# A minibinder against a bacterial YbgC/FadM family acyl-CoA thioesterase

The target is a bacterial acyl-CoA thioesterase of the YbgC/FadM family.

Target sequence: MLAYCWPVRVYYEDTDHGGVVYYANYLKFMERCRTEFLRARGFEQNQLIEQHDLIFAVRRVEVDYLTFATFNEQLLVTALVKQASKVRMLFEQKIYRISHAAAYLSGGFVDTEAVEAEAPLLCQAKISVVSLSASRFRPQRMPNIFFEELMCEC

Starting binder: HKRISVDMGDPILFFDGGASPKIIRRALEFLKEYLRENEGKLPEDDKAFLEQLIRFREERVRRSDQ

Computed backbone of the complex, before any changes:
């Protein structure tokens, strides 16, 4: 199964006093991956807001934290759309600790079975994202052309 | 090994990339109200998680104001 991935290095600002990543900061890493997934599909979120009054928001979060990340570790975040409608996307997202293997460091689509064969899973999540009017904060449908491109298998 | 599960109900705006500070502040107000309305009803881990999110979003807004 192909999922979009994005590399993240852990900095001190991401960690607590003991050098361990705060639980809520894993969501920041997941957000970066979703942002880059949309960019890879041709969508700049600032343009969606400005030209289509369309913004995405997280409504529901389920995260299993299996083990923690610490300062200076290299992480790989994945994002896979499991279900989608014109107003909602359900993402499955995972975070792995990777060695500094060059194959993952530029981001892009990866085979998750290959990643899991060589890298420990730190956490996994289901993230429900809704599309809203940016001006009114109310549900708003994605235009058909944007929805069709998001669902394109590549 | 820890599980967090938060379902905010009607639309919740956080981590939505590209949002202006004004939009982030409005979403932050909603999140704070959710915590107040559910005081004592949330598992401690869920509450702590949401409080971390609030702090991080507040810091982002504060930095953009400078």
């Amino acid at each position: 199964m192909l999922a979009y991935c994005w590399p993240v290095r852990v900095y001190y600002e991401d960690t607590d006093h003991g050098g361990v990543v705060y639980y809520a900061n894993y969501l920041k890493f997941m957000e970066r991956c979703r942002t880059e997934f949309l960019r890879a599909r041709g969508f700049e979120q600032n343009q969606l807001i400005e030209q289509h009054d369309l913004i995405f928001a997280v409504r529901r979060v389920e995260v299993d934290y299996l083990t923690f990340a610490t300062f200076n570790e290299q992480l790989l975040v994945t994002a896979l759309v499991k279900q989608a409608s014109k107003v909602r996307m359900l993402f499955e997202q995972k975070i792995y600790r990777i060695s500094h293997a060059a194959a993952y460091l530029s981001g892009g689509f990866v085979d998750t079975e290959a990643v899991e064969a060589e890298a420990p899973l730190l956490c996994q999540a289901k993230i429900s994202v809704v599309s809203l009017s940016a001006s009114r904060f109310r549900p708003q449908r994605m235009p058909n052309i944007f929805f069709e491109e998001l669902m394109c298998e590549c | 090994h820890k599980r967090i599960s938060v379902d905010m109900g009607d639309p919740i705006l956080f981590f939505d990339g590209g949002a202006s500070p004004k939009i982030i502040r409005r979403a932050l107000e909603f999140l704070k109200e959710y915590l107040r309305e559910n005081e004592g009803k949330l598992p401690e881990d869920d509450k702590a998680f949401l409080e971390q999110l609030i702090r991080f979003r507040e810091e982002r807004v504060r930095r953009s104001d400078q």

Every structure and binding effect described here is predicted by computation, not measured at the bench.

## The binder's second helix and first strand

Step 1 is Q52S, in the binder's second helix, and the variant is predicted to bind less strongly than the starting design. Q52 lies against the target's Y22 and hydrogen-bonds to the backbone of target A24. Serine is polar too, but probably too short to do either job. The variant cannot be placed reliably, so this is an inference, and Q52 stays.

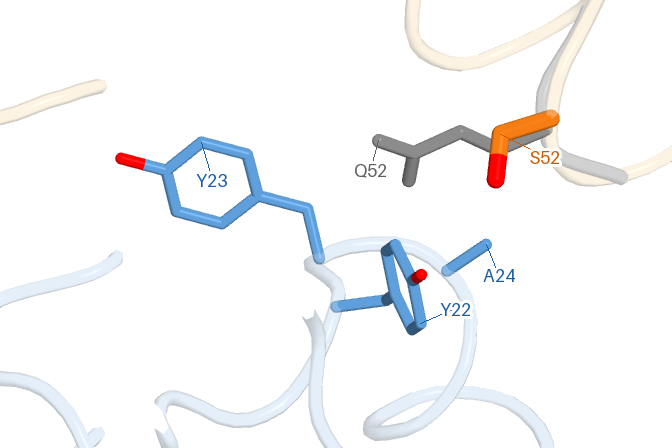
Q52S beside target Y22, Y23 and A24, with the old side chain in gray, the new one in orange and target residues in blue. These views use one predicted model apiece and draw its polar contacts as dashes; a bond that most other predictions lack is treated as absent in the text.

Step 2 makes F49L and L53V in the same helix, and the expected result is an improvement in binding. Leucine at 49 covers the same target residues as phenylalanine did: Y23, A24 and L27. Valine at 53 keeps a faint contact with target A24 and also grazes L27. Smaller hydrophobic side chains may let the helix settle more comfortably, though neither mutation is tested alone. Both are carried forward.

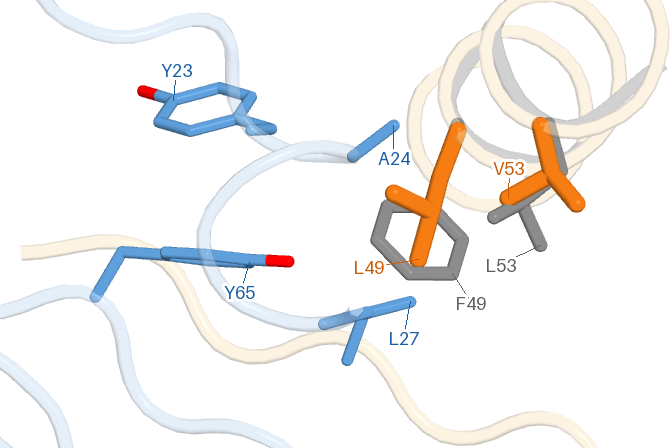
F49L and L53V with target Y23, A24, L27 and Y65.

Step 3 tries P11L, in the loop between the binder's strands, and the model puts it ahead of the best design so far. Proline rests against target L132, whereas leucine only brushes target R59. The gains appear in the second strand, where binder L13 now meets target V61 and binder D16 meets target F56. Removing proline frees the backbone, which may help that strand seat itself. L11 is kept.

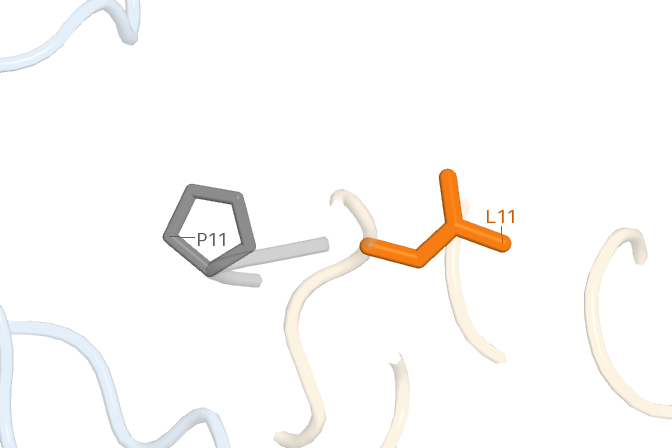
P11L, with the old binder laid onto the new pose and no target residue close enough to draw.

Step 4 combines K2H and R3Q in the first strand, and the variant seems, by prediction, to bind far less strongly than the best design so far. Binder K2 lies along target Y23 and pairs its backbone with Y65, which histidine hardly reaches. Binder R3 forms salt bridges with target E62 and D64, while neutral glutamine turns to target L66. Further along, binder F14 loses its backbone bond to target V58, and binder F15 leaves target A57 and F137. New contacts with target E31 and F137 do not appear to compensate. The long, basic pair probably holds the strand in place, and both mutations are dropped.

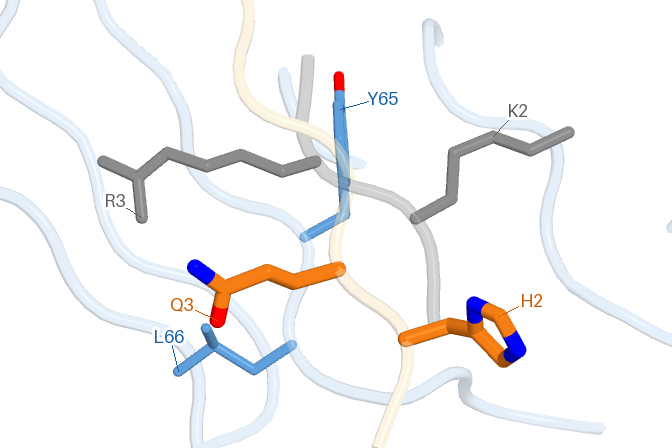
K2H and R3Q near target Y65 and L66, with the old binder laid onto the new pose.

Step 5 is L49R. Were the second helix to take it on, the modelled result would be a large loss of binding. No dependable pose emerges, but the leucine being replaced sits against target Y23, A24 and L27. That nonpolar patch accommodates phenylalanine or leucine, and burying a charge there is likely to be costly. L49 stays.

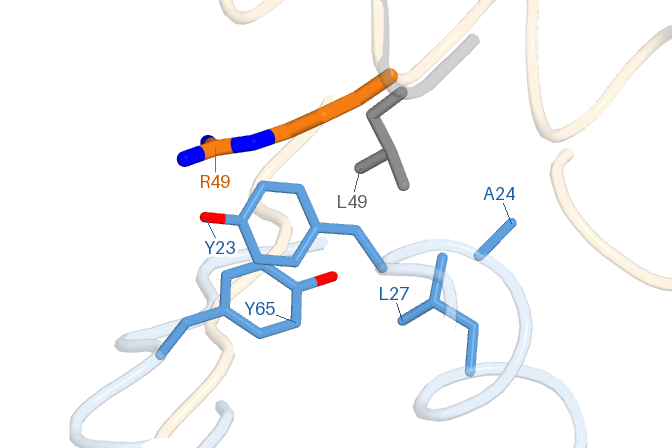
L49R near target Y23, A24, L27 and Y65, with the variant laid onto the earlier design's pose.

## The second strand and the loop before it

Step 6 tests F14Y in the binder's second strand, and it outperforms the best design so far in the calculation. Phenylalanine contacts target V58 and shares a backbone hydrogen bond with it. Tyrosine keeps both, adds contact with target L27 and E31, and hydrogen-bonds to R34. A ring with a polar tip plausibly suits a site where hydrophobic residues border charged ones. Y14 is carried forward.

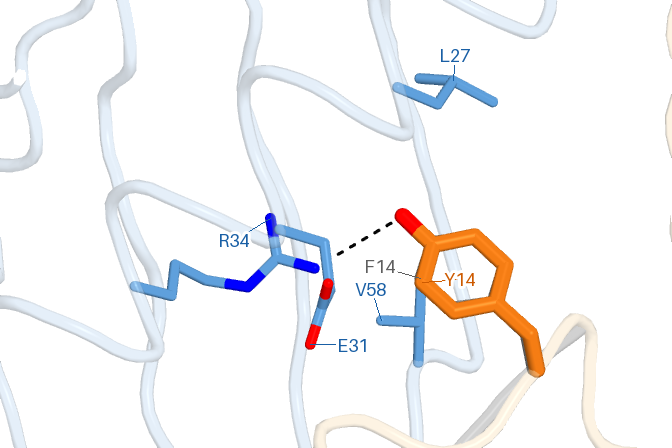
F14Y among target L27, E31, R34 and V58.

Step 7 introduces M8V, just past the first strand, and the variant is predicted to bind more strongly than the best design so far. Both side chains lie against target R59, and the backbone bond to it survives. What changes is the loop: binder D10 gains a salt bridge to that arginine, and binder L11 a backbone hydrogen bond. Beta-branched valine favors an extended backbone and may organize the loop. It is kept, although binder Y14 and G17 lose their contacts with target E31, and binder I23 leaves target I55.

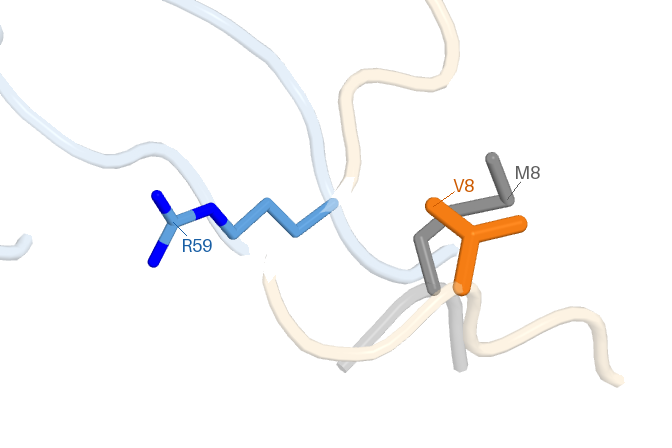
M8V next to target R59.

Step 8 pairs Y14I with F15L, and the expected result is a large loss of binding. Isoleucine holds on to target V58 but gives up L27. Binder F15 spans target I55, A57 and F137, of which leucine reaches only A57. The bond from binder L11 to target R59 also goes. Two aromatic rings have been removed at once, so the cost cannot be apportioned here. Neither mutation is kept.

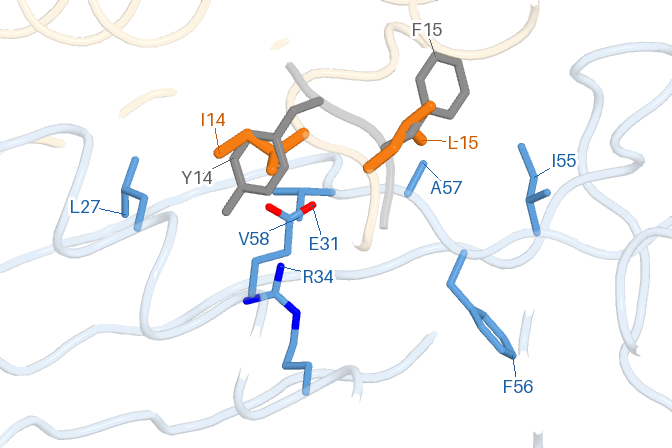
Y14I and F15L with target L27, E31, R34, I55, F56, A57 and V58.

Step 9 makes L11M in the loop and R55E in the second helix, and the binder underperforms the best design so far in the model. Methionine preserves the backbone bond to target R59, while glutamate loses the arginine's light touch on target Y22. Binder G17 and F56 even gain contacts, with target E31 and K28 respectively. The contacts do not really explain the decline, and both mutations are set aside.

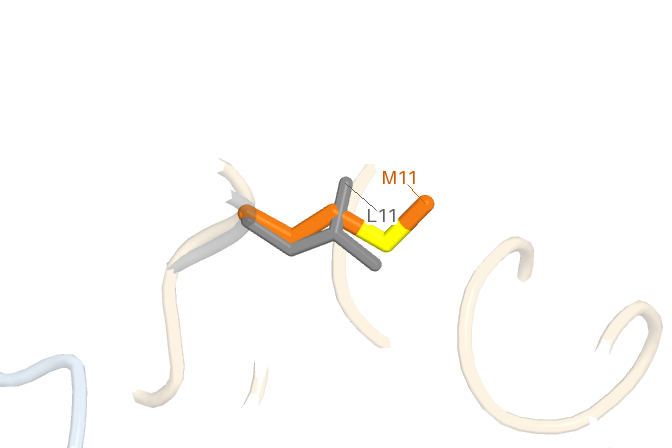
L11M, with no target residue close enough to draw.

Step 10 takes Y14I alone, and its predicted binding is far weaker than that of the best design so far. The isoleucine ends up against target F137, having lost L27, V58 and the backbone pairing with V58. Binder L13 leaves target V61, binder I4 leaves target Y23, and binder L11 loses its bond to target R59. This mutation is therefore enough for a large predicted loss without F15L, perhaps because the ring steadies the whole strand. Y14 stays.

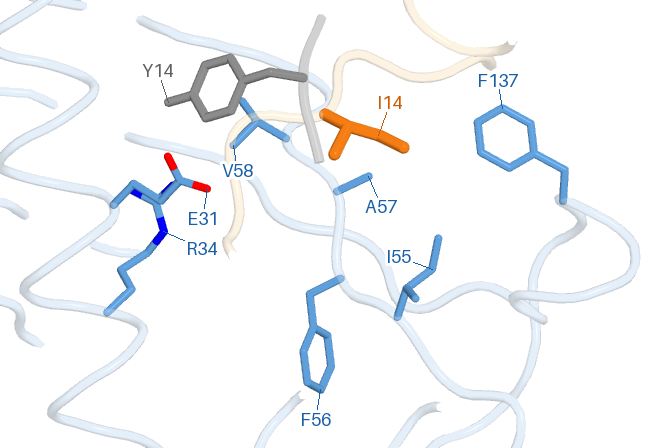
Y14I with target E31, R34, I55, F56, A57, V58 and F137.

## The rim and center of the interface

Step 11 brings in S5T, L42M and A48M, and the computed result is an improvement in binding. In the first strand, threonine grazes target R60 as well as the V61 and E62 that serine brushed. Loop position 42 has no lasting contact either way. In the second helix, M48 reaches target Y23, which alanine did not. Binder D7 also gains a salt bridge to target R60 and binder F56 meets target K28, while binder Q52 loses some packing against target A24. Extra cover for Y23 is an attractive explanation, but nothing isolates it. All three are carried forward.

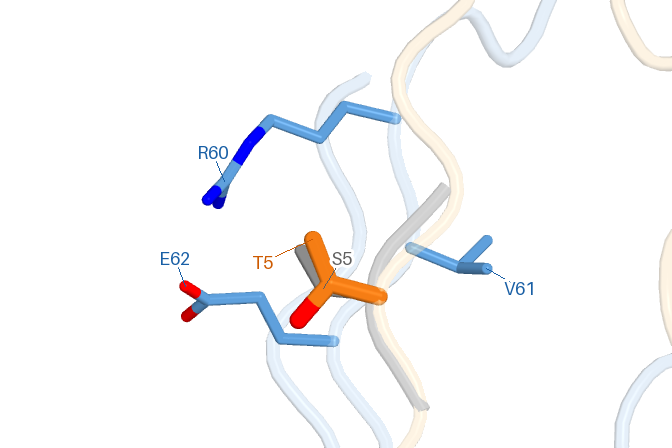
S5T beside target R60, V61 and E62.

Step 12 combines L11F, Y14K and L49A, and the variant is modelled as falling far short of the best design so far. It has no trustworthy pose, so we can only reason from what is removed. Lysine puts a charge where the ring met target L27 and V58, and alanine strips most of the side chain covering target Y23, A24 and L27. Either could be damaging, and the effect of L11F is unknown. None is kept.

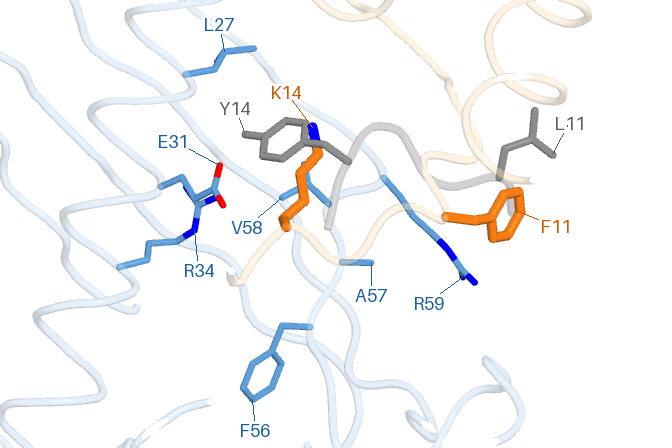
Y14K and L11F near target L27, E31, R34 and F56 to R59, with the variant laid onto the earlier design's pose.

Step 13 is A19E, in the loop after the second strand, and the variant is expected to bind far less strongly than the best design so far. Alanine just grazes target I55, whereas glutamate comes close to the like charge of target E31. Binder Y14 loses target L27, binder D16 loses target F56, and binder I4 loses target Y23. The first helix gains contacts with target I55 and F137, suggesting that the binder shifts. Repulsion may contribute, as may the added bulk, and A19 stays.

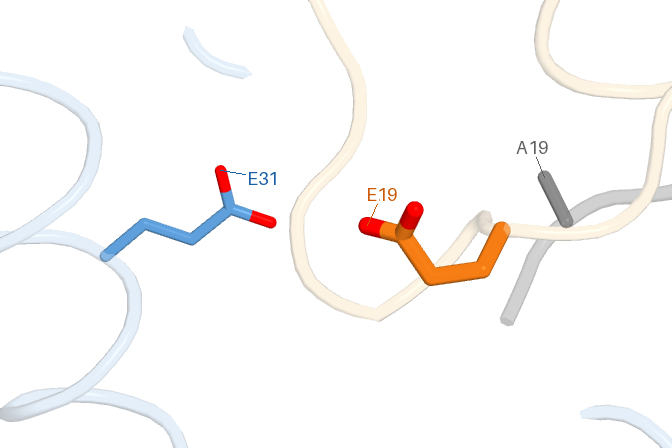
A19E near target E31, with the old binder laid onto the new pose.

## The strands, their loops and the flanking helices

Step 14 makes K2T, I12P and Y14I, and the modelled result is a large loss of binding. Threonine keeps the backbone pairing with target Y65 but loses Y23. Binder I12 nestles against target A57 and L132, while proline only skims A57 and V58. Isoleucine at 14 retains the contacts with target L27 and V58 this time, yet binder L11 again loses its bond to target R59. Keeping the local contacts at 14 does not rescue this combination, and all three mutations are dropped.

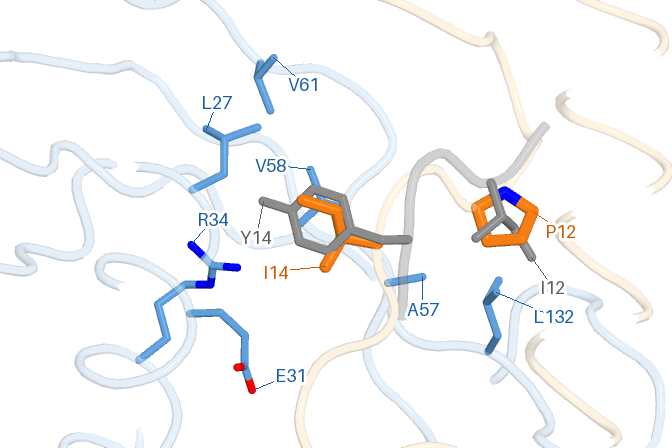
Y14I and I12P with target L27, E31, R34, A57, V58, V61 and L132.

Step 15 tests Y14I with F56L, and the binder is computed to perform far below the best design so far. Isoleucine moves from target L27 and V58 to F137, and binder D10 and L11 both let go of target R59. In the second helix, the binder's F56 covers target Y22, A24, N25 and K28, but leucine retains only K28. The ring seems to give broader coverage, although Y14I alone could account for the outcome. Neither is kept.

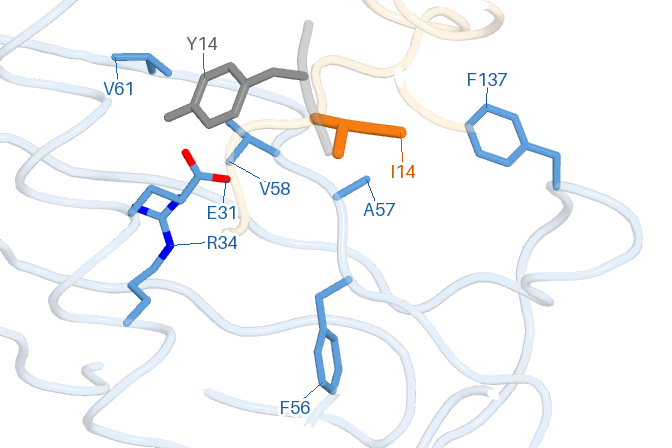
Y14I with target E31, R34, F56, A57, V58, V61 and F137.

Step 16 pairs I12P with A19E, and predicted binding is much weaker than for the best design so far. Proline again trades close contact with target A57 and L132 for a light touch on A57 and V58. Glutamate makes no lasting target contact here, so repulsion from target E31 cannot be the whole story at position 19. As in step 13, binder Y14 loses target L27 and binder D16 loses target F56, hinting that A19E unsettles the preceding strand. Proline's share is unclear, and both are discarded.

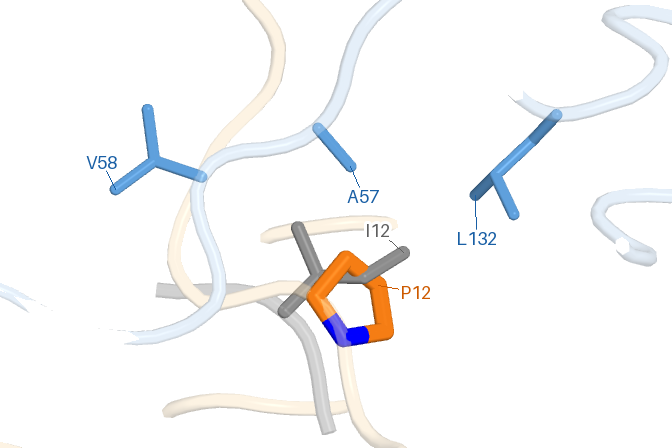
I12P beside target A57, V58 and L132.

Step 17 is K22A, in the first helix, and the expected result is essentially no change in binding. Neither lysine nor alanine engages the target steadily, which fits that indifference. Binder R3 gains some contact with target E62 and D64, without evident benefit. K22 stays.

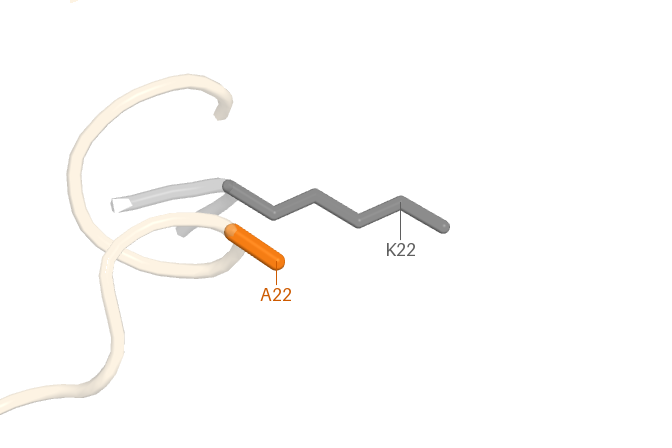
K22A, with no target residue close enough to draw.

Step 18 tries Y14I alone in the current background, and the model ranks it far below the best design so far. Isoleucine only grazes target A57, giving up L27, V58 and the backbone pairing. The contacts of binder I4, L11 and L13 with target Y23, R59 and V61, respectively, disappear as they did in step 10. The isoleucine's placement varies between variants, but the L11 bond is lost in every one, suggesting that the ring also supports the neighboring loop. Y14 stays.

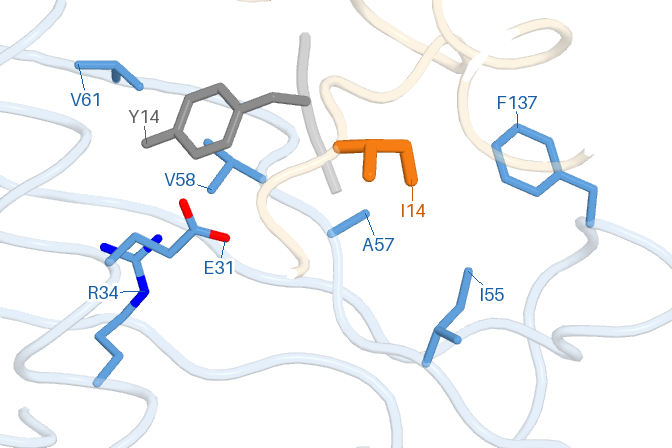
Y14I with target E31, R34, I55, A57, V58, V61 and F137.

## What this target wants from a binder

The best design overall comes from step 11 and carries S5T, M8V, P11L, F14Y, L42M, A48M, F49L and L53V. It is predicted to bind far better than the starting design, with a confidently modelled interface.

Final binder: HKRITVDVGDLILYFDGGASPKIIRRALEFLKEYLRENEGKMPEDDKMLLEQVIRFREERVRRSDQ

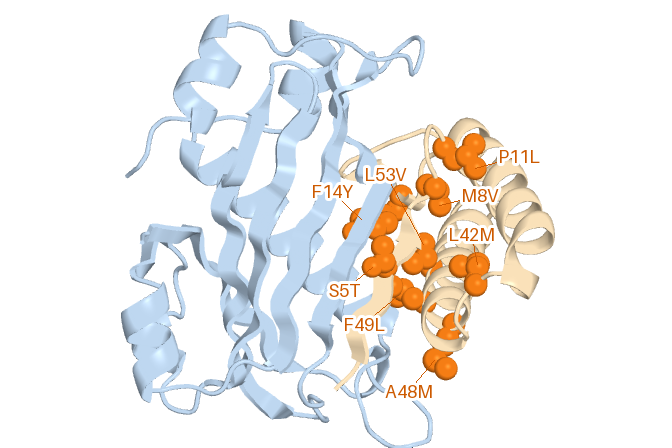
The whole final complex, with the target in pale blue, the binder in pale orange and the side chains that differ from the start as orange spheres.

The predictions favor a binder that pairs its backbone along the target's strand from F56 to Y65 and matches the charges beside it. Binder R3 meets target D64, and binder D7 and D10 meet target R60 and R59. A long, basic pair at binder positions 2 and 3 is preferred, as are valine at 8 and leucine over proline at 11.

At the center, the models favor an aromatic residue at binder position 14, best of all tyrosine, against target L27 and V58. Its hydrogen bond to target R34 does not persist in the final model, where binder D16 engages that arginine. Binder I12 and F15 cover the neighboring hydrophobic surface around target A57, though neither is tested alone.

Against the target's Y22 to K28 stretch, the predictions favor a substantial hydrophobic residue at binder position 49 and glutamine's reach at 52, with M48 and the binder's F56 ring extending the coverage. They argue against arginine at 49, serine at 52, isoleucine at 14 and glutamate at 19, while position 22 appears to tolerate change.